The starting design was a nanobody (VHH) of 118 residues, modelled against a helix and neighbouring strands of alanine--tRNA ligase from Streptococcus. All structures and binding outcomes described here came from prediction, and none was measured.

Target sequence, possibly a single domain of the enzyme: MKEKAAAAAAGDVFKNVQEANGHRYIASQVSVSDAGALRTFADNWKQKDYSDVLVLVAAIGDKVNVLVASKTKDVHAGNVIKELAPIVDGRGGGKPDMAMAGGSNQAKIQELLDAVAGKL

Starting design: EVQLVESGGGLVQPGGSLTLSCAASGSLERFDLIAWYRQAPGKKRELVAGIFRSGSTIYMDSVKGRFTISRDNAKNSVYLQMNSLRAEDTAVYYCAALRLGGVFKEYWGQGTLVTVSS

Predicted structure:
Amino acid sequence: MKEKAAAAAAGDVFKNVQEANGHRYIASQVSVSDAGALRTFADNWKQKDYSDVLVLVAAIGDKVNVLVASKTKDVHAGNVIKELAPIVDGRGGGKPDMAMAGGSNQAKIQELLDAVAGKL
Amino acid sequence: EVQLVESGGGLVQPGGSLTLSCAASGSLERFDLIAWYRQAPGKKRELVAGIFRSGSTIYMDSVKGRFTISRDNAKNSVYLQMNSLRAEDTAVYYCAALRLGGVFKEYWGQGTLVTVSS
Repeated sequence: MKEKAAAAAAGDVFKNVQEANGHRYIASQVSVSDAGALRTFADNWKQKDYSDVLVLVAAIGDKVNVLVASKTKDVHAGNVIKELAPIVDGRGGGKPDMAMAGGSNQAKIQELLDAVAGKL
Repeated sequence: EVQLVESGGGLVQPGGSLTLSCAASGSLERFDLIAWYRQAPGKKRELVAGIFRSGSTIYMDSVKGRFTISRDNAKNSVYLQMNSLRAEDTAVYYCAALRLGGVFKEYWGQGTLVTVSS
């Protein structure tokens, strides 16, 4: 069910493309029970030209997991994660093309999603 | 740090079966995702199948019903049973283990070649 729901949601997750600072991006909360599933969404996103940047957030248990992926040299995923993670009282890092964070403030997820445009 | 070694690749006819193995130098229980990826000539590396920390699994659409991922924590190993093989399954198959808590880390094996040809 969760794998099926994740597969069905993949199309829904990637349909709302926004734009900021010349970059197309997706910023969505996804409903998953395993943090590893965020990586599988990013793998699917890489196979097609959905957007230049992907930001996913998941509330799992009492934690927040954030993933940022980038196909453009102009946006460094690790830097974006460093700017977004504090919003959910979290920390993280990674590479220019992919980075992740873990946090604890589930009440601030929408604030994190709203902040993405200003960090590109 | 963990080292991953794949084995079990080879030449097989369409419709045949192979079992790929991924042996780890240490415990796999700490990883959030253990997965098989594949890369065919001229194509991007793609996720084939994965098993999460919880034991739940995920498969790419084209392999559902034909491939099965499994894990044996006592042997520090992950397996990919591949049935009803097709020419388009020809690729180098890689085992990967990913830890997502704190700083993101990923570990990759060297790959094992699977060739499906008459």

Residues were numbered sequentially along each chain, without an antibody scheme. The binder's framework lay along the target helix: Y37 hydrogen-bonded to target D43, L47 rested on target T40 and D43, and R45 made a backbone hydrogen bond with target Q47. In CDR2, F52 covered target D34, G36, A37 and T40, while S54 hydrogen-bonded to target D34. L33 of CDR1 and L98 of CDR3 both leaned on target R39. Further along CDR3, L100 met target M100, F104 met target M98 and M100, and E106 formed salt bridges with target R39 and K95.

Trial 1 made the substitution D32A in CDR1, which scored far below the starting design. The aspartate had only grazed target A35 and G36, yet with alanine the binder could not be placed reliably. Such light contact did not explain the loss, though the carboxylate may have helped shape the loop.

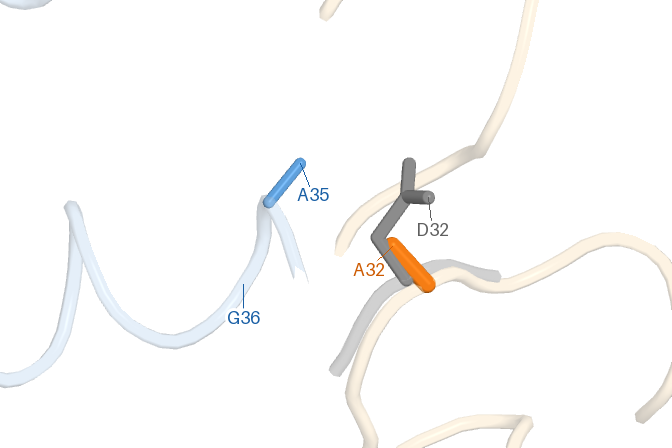
D32A laid onto the earlier pose, with the old side chain in gray, the new one in orange and target A35 and G36 in blue. The close-ups each come from a single predicted structure, whose polar contacts are dashed; the text goes by what most predictions agree on, which may be fewer bonds.

Trial 2, F52H in CDR2, was computed to be strongly unfavorable. The phenyl ring had covered target D34, G36, A37 and T40, and no dependable pose emerged for the variant. The more polar imidazole may have been a poor match for this patch of small residues at the start of the helix.

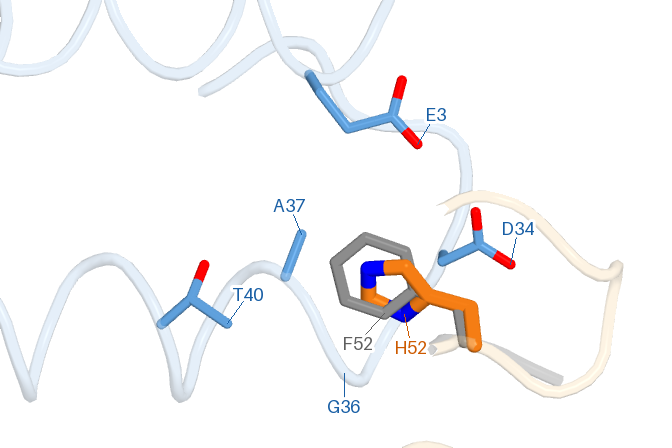
F52H overlaid on the earlier pose, beside target E3, D34, G36, A37 and T40.

Trial 3 combined F52T with F104Y in CDR3 and scored above the starting design, becoming the best design so far. T52 covered less of the helix but stayed against target D34 and G36 and added a hydrogen bond to D34. Y104 kept the contact with target M98 and M100, reached G94 and K95, and hydrogen-bonded to R39. Binder L33 moved from target R39 to G36, while binder D32 and I58 settled against target A35 and A37, respectively. Either new hydroxyl could have helped, and the trial did not separate them.

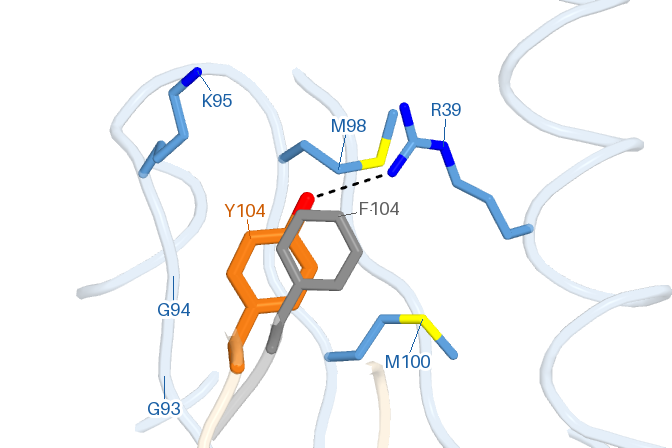
F104Y with target R39, G93, G94, K95, M98 and M100.

In trial 4, I58F in CDR2 and L98P in CDR3 together scored far below the best design so far. I58 had rested on target A37 and T40, and L98 on target R39, but the variant's position was uncertain. Proline could have distorted the base of CDR3, or the phenyl ring could have crowded the helix.

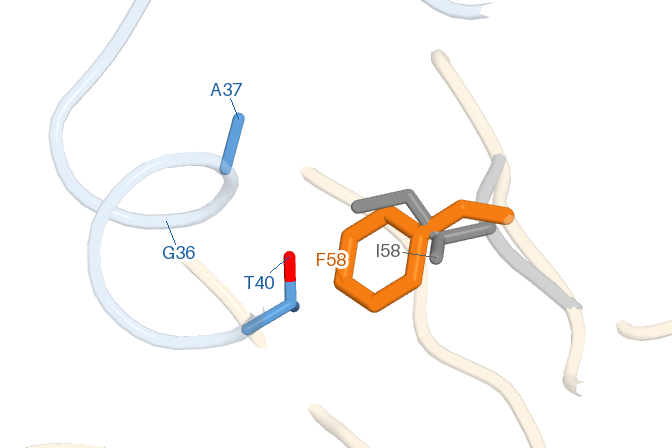
I58F superimposed on the earlier pose, near target G36, A37 and T40.

The CDR1 substitution R30G, in trial 5, was computed to be favorable and was carried forward. Neither arginine nor glycine held a lasting contact with the target, so the interface offered no direct explanation. Greater backbone freedom or the removal of a positive charge may have acted indirectly.

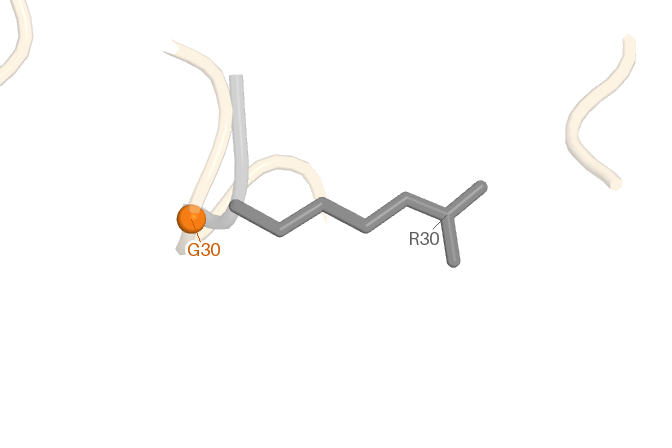
R30G, with no target residue close enough to be drawn.

Trial 6 introduced T52Y, which scored about level with the best design so far and was not kept. Tyrosine still covered target D34, G36 and A37, but extended to T40 and hydrogen-bonded there instead of to D34. Binder S54 gained a backbone hydrogen bond with target D34, and the adjustments of binder D32, L33 and I58 from trial 3 were reversed. The gains and losses appeared to cancel.

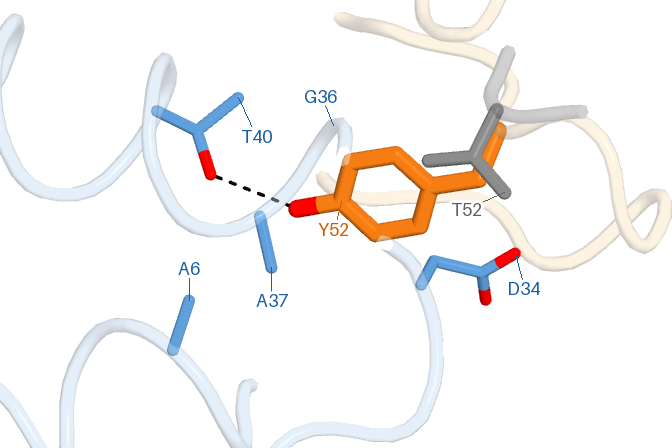
T52Y among target A6, D34, G36, A37 and T40.

Trial 7 paired L33P with Y104E, and the computed result was strongly unfavorable. L33 had touched target G36 and T40, while Y104 had hydrogen-bonded to target R39 and lain over G93, G94, M98 and M100. The variant had no trustworthy placement. Proline may have disturbed the backbone, and glutamate would have put a charge beside the methionines, but neither could be singled out.

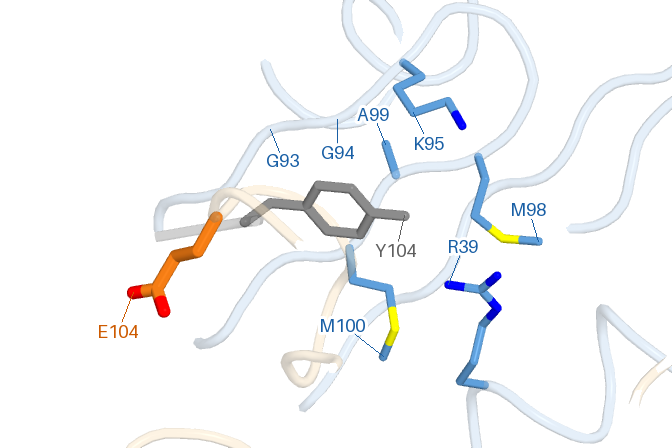
Y104E laid onto the earlier pose, with target R39, G93, G94, K95, M98, A99 and M100.

With T57F in CDR2, trial 8 was computed to be roughly neutral, and threonine stayed. Both side chains only brushed target E3, so the larger ring apparently found little to cover. A new backbone hydrogen bond between binder S54 and target D34 brought no evident advantage.

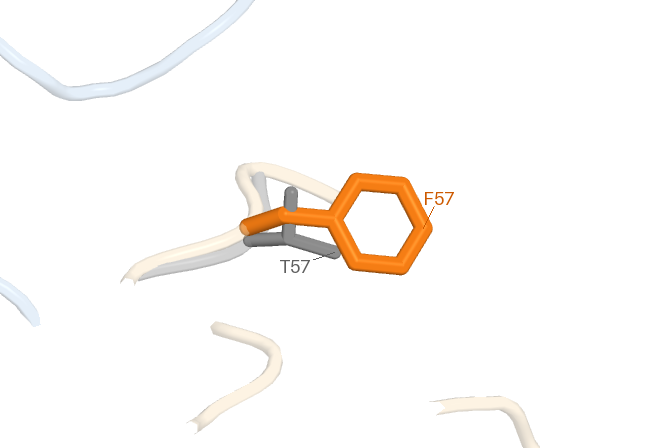
T57F, with no target residue near enough to appear.

Trial 9, I58V, scored about the same as the best design so far and was not adopted. Valine, shorter by a carbon, kept target T40 and lost A37, while binder S54 again gained a backbone hydrogen bond with target D34. The position seemed to tolerate a slightly smaller branched side chain.

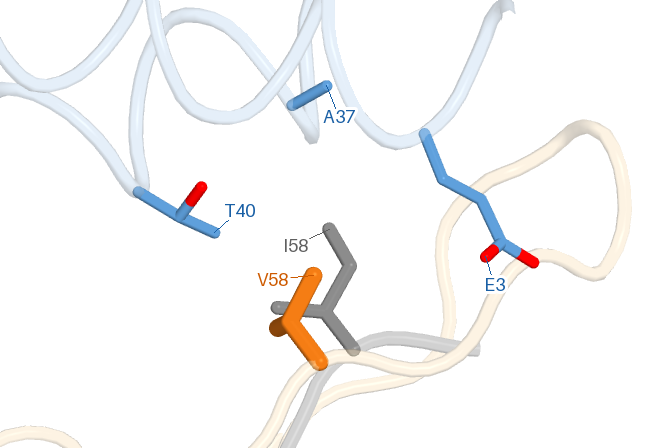
I58V beside target E3, A37 and T40.

Y104T, the substitution in trial 10, scored far below the best design so far. Tyrosine had linked target R39 on the helix to G93, G94, M98 and M100 on the strands, and with threonine the binder found no reliable pose. Threonine retained a hydroxyl but probably lacked the reach and flat surface to span that gap.

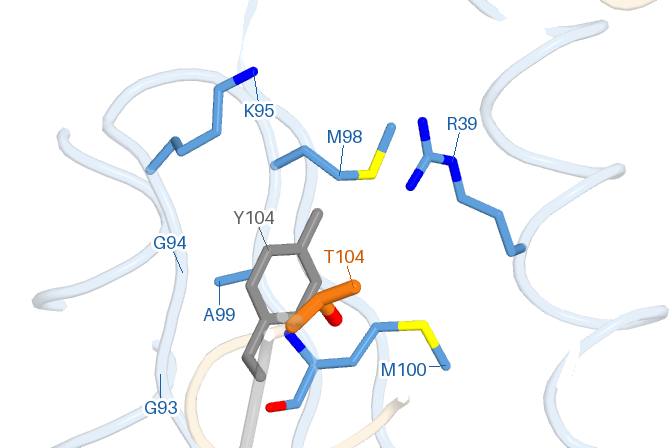
Y104T overlaid on the earlier pose, with target R39, G93, G94, K95, M98, A99 and M100.

Trial 11 tested L98F, which scored above the best design so far and replaced it. Like leucine, phenylalanine lay against target R39, and binder L33 and Y104 now packed against that arginine too. Binder L100 lost its contact with R39, and binder D32 drew away from target A35. An aromatic face can pair well with a guanidinium group, so a better enclosure of R39 was a plausible reason for the gain.

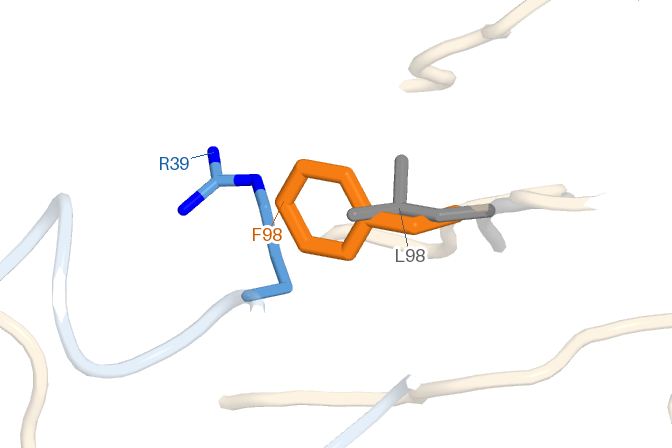
L98F next to target R39.

In trial 12, L33Y was computed to be highly unfavorable. Leucine had fitted against target G36, R39 and T40, whereas tyrosine touched R39, T40 and D43 and hydrogen-bonded to D43. The binder shifted, and its Y37 gained a hydrogen bond to target R39 but stopped packing against D43. Hydrogen bonds from binder K44 to the backbone of target K46 and from binder R45 to target Q47 also disappeared. The larger ring seemed to have won its new bond at the expense of the framework's fit.

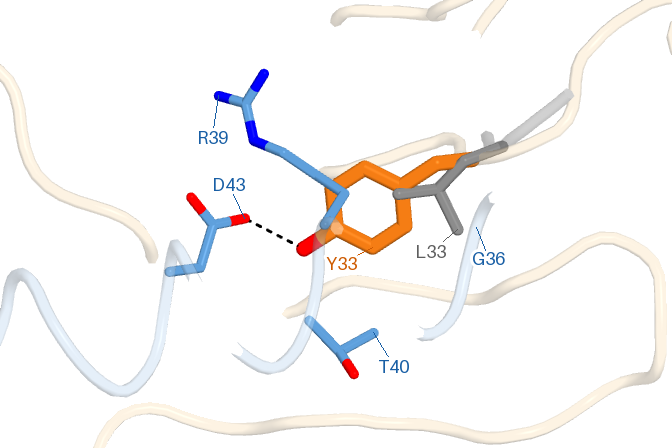
L33Y with target G36, R39, T40 and D43.

Trial 13 brought in T57H and I58H together and scored far below the best design so far. Position 57 lost its faint contact with target K2 and E3, and position 58 moved from target A37 to T40. In the altered pose, binder K44 lost its bond to target K46 and binder Y104 no longer packed against target R39. New contacts from binder D32 and S54 evidently did not compensate, and neither histidine could be blamed alone.

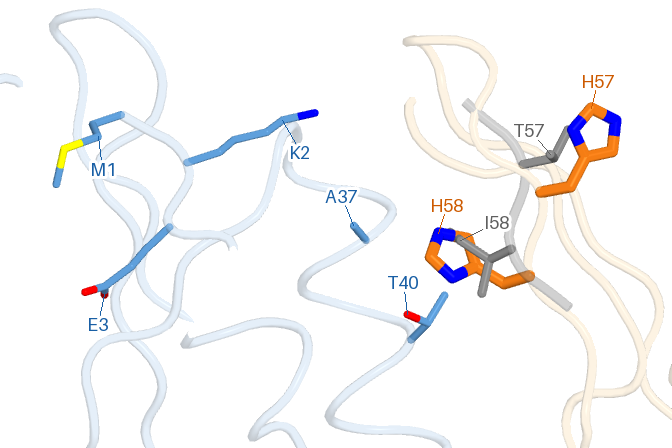
I58H and T57H with target M1, K2, E3, A37 and T40.

The computed effect of Y59L in CDR2, trial 14, was strongly unfavorable. Tyrosine had made no persistent contact with the target, and leucine only skimmed target E3, yet the binder moved. The contacts left this unexplained, although the tyrosine may have supported the binder's own structure around CDR2.

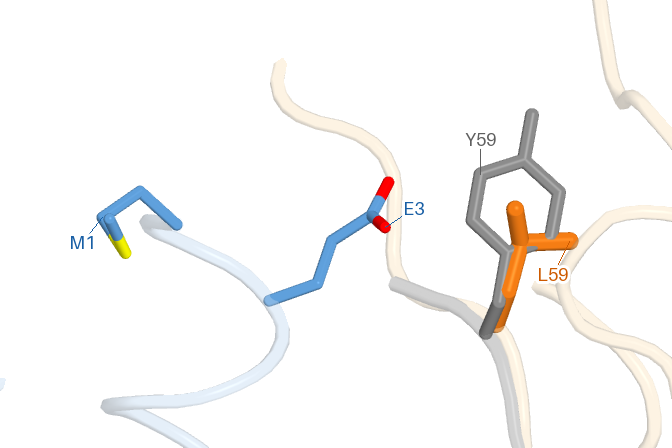
Y59L near target M1 and E3.

Trial 15, Y104G, scored far below the best design so far. Glycine removed both the hydroxyl that bonded to target R39 and the ring that lay against R39, K95, M98 and M100, and the pose became uncertain. As in trial 10, the loss of the ring was a likely cause, perhaps compounded here by a more flexible loop.

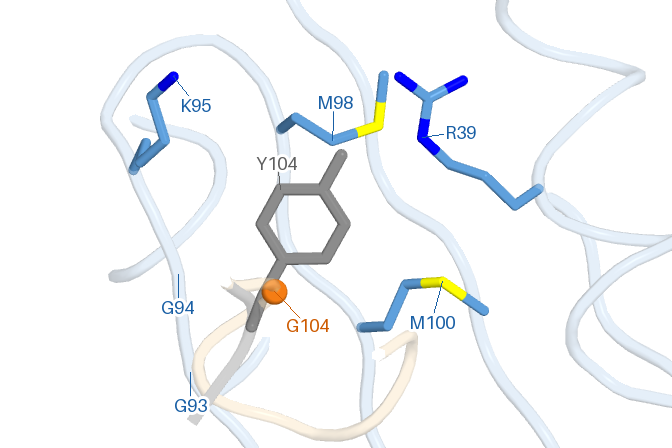
Y104G superimposed on the earlier pose, with target R39, G93, G94, K95, M98 and M100.

D32L followed in trial 16 and was computed to be very unfavorable. The aspartate had made only glancing contact with target G36, but the leucine variant could not be positioned with confidence. Both a small and a larger nonpolar replacement had now fared badly, suggesting a role for the carboxylate that its target contacts did not reveal.

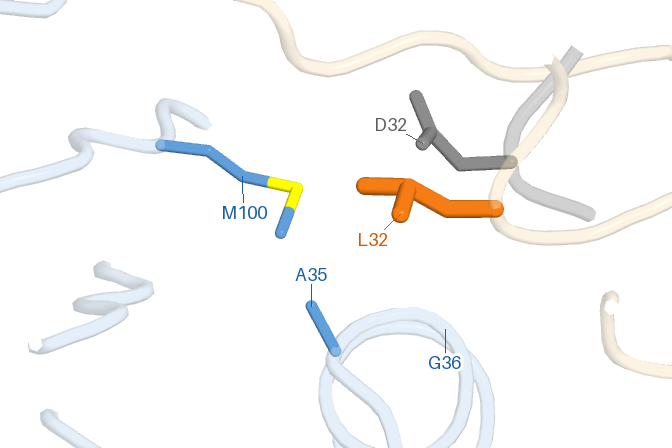
D32L laid onto the earlier pose, near target A35, G36 and M100.

Trial 17 joined I58V with G102E in CDR3 and scored on a par with the best design so far, so neither was kept. Position 58 traded target A37 for T40. Binder G102 had scarcely reached target G92, G93 and M100, whereas glutamate lay against target R91 and the target's own G102 and formed a salt bridge with R91. Binder L100 replaced Y104 in packing against target R39, and binder R45 lost its bond to target Q47. Those losses may have offset any benefit from the salt bridge.

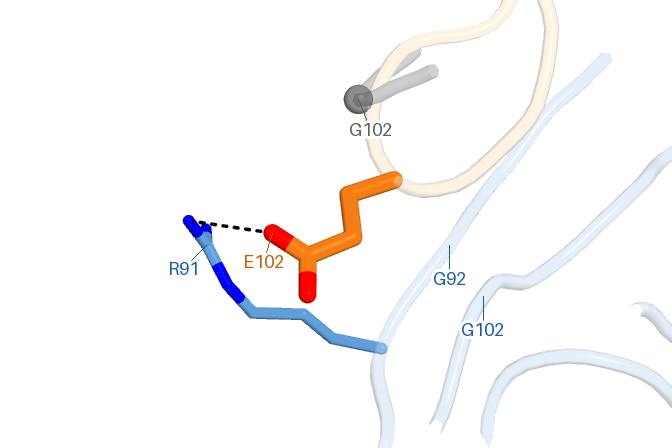
Binder G102E with target R91, G92 and G102.

Trial 18 made Y104W, which scored far below the best design so far. Tryptophan lay over target G94, K95, M98 and A99, but gave up M100 along with both the packing and the hydrogen bond at R39. An aromatic ring alone was apparently insufficient, and the bulkier indole seemed a poor fit between helix and strands.

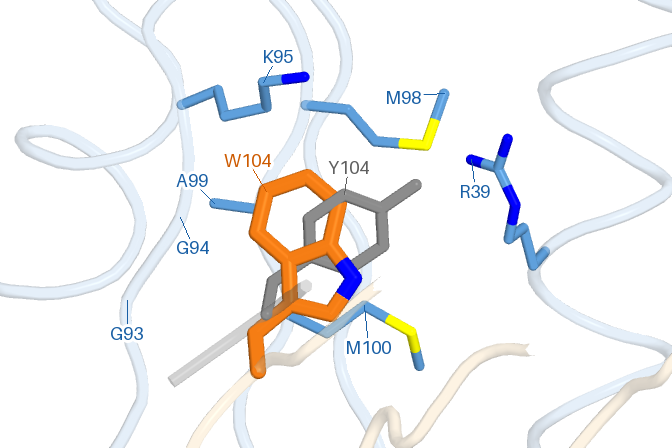
Y104W among target R39, G93, G94, K95, M98, A99 and M100.

The best design overall was the one from trial 11, carrying R30G, F52T, L98F and F104Y. It scored far above the starting design, and its interface was predicted with confidence.

Final design: EVQLVESGGGLVQPGGSLTLSCAASGSLEGFDLIAWYRQAPGKKRELVAGITRSGSTIYMDSVKGRFTISRDNAKNSVYLQMNSLRAEDTAVYYCAAFRLGGVYKEYWGQGTLVTVSS

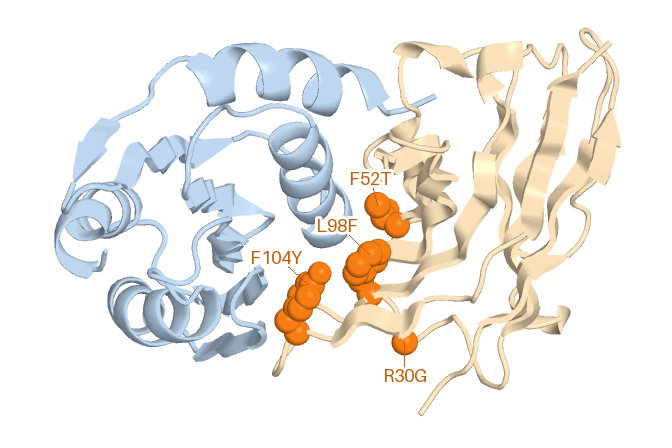
The whole final complex, with the target in pale blue, the binder in pale orange and the side chains that differ from the start as orange spheres.

Taken together, the predictions favored a binder that surrounded target R39 and covered the adjacent methionines. That meant leucine at binder position 33, phenylalanine at 98, and tyrosine at 104, which bonded to R39 while lying over target K95, M98 and M100. Binder L100 added nonpolar contact with target A35 and M100, and the acidic E106 paired with target R39 and K95. Framework Y37, K44, R45 and L47 held the target helix from T40 to Q47, although these, like L100 and E106, were never varied.

Around target D34, G36 and A37, the favored designs had the hydrogen-bonding binder S54, threonine or tyrosine at 52, and isoleucine or valine at 58. The predictions also preferred glycine at binder position 30, aspartate at 32 and tyrosine at 59, despite little or no target contact. They disfavored threonine, glycine or tryptophan at 104, tyrosine at 33 and histidine at 52, while prolines at 33 or 98 and rings at 58 fared badly only in paired substitutions, having never been tried alone. A new hydrogen bond or salt bridge brought no predicted gain when the framework's contacts along the helix were eroded with it.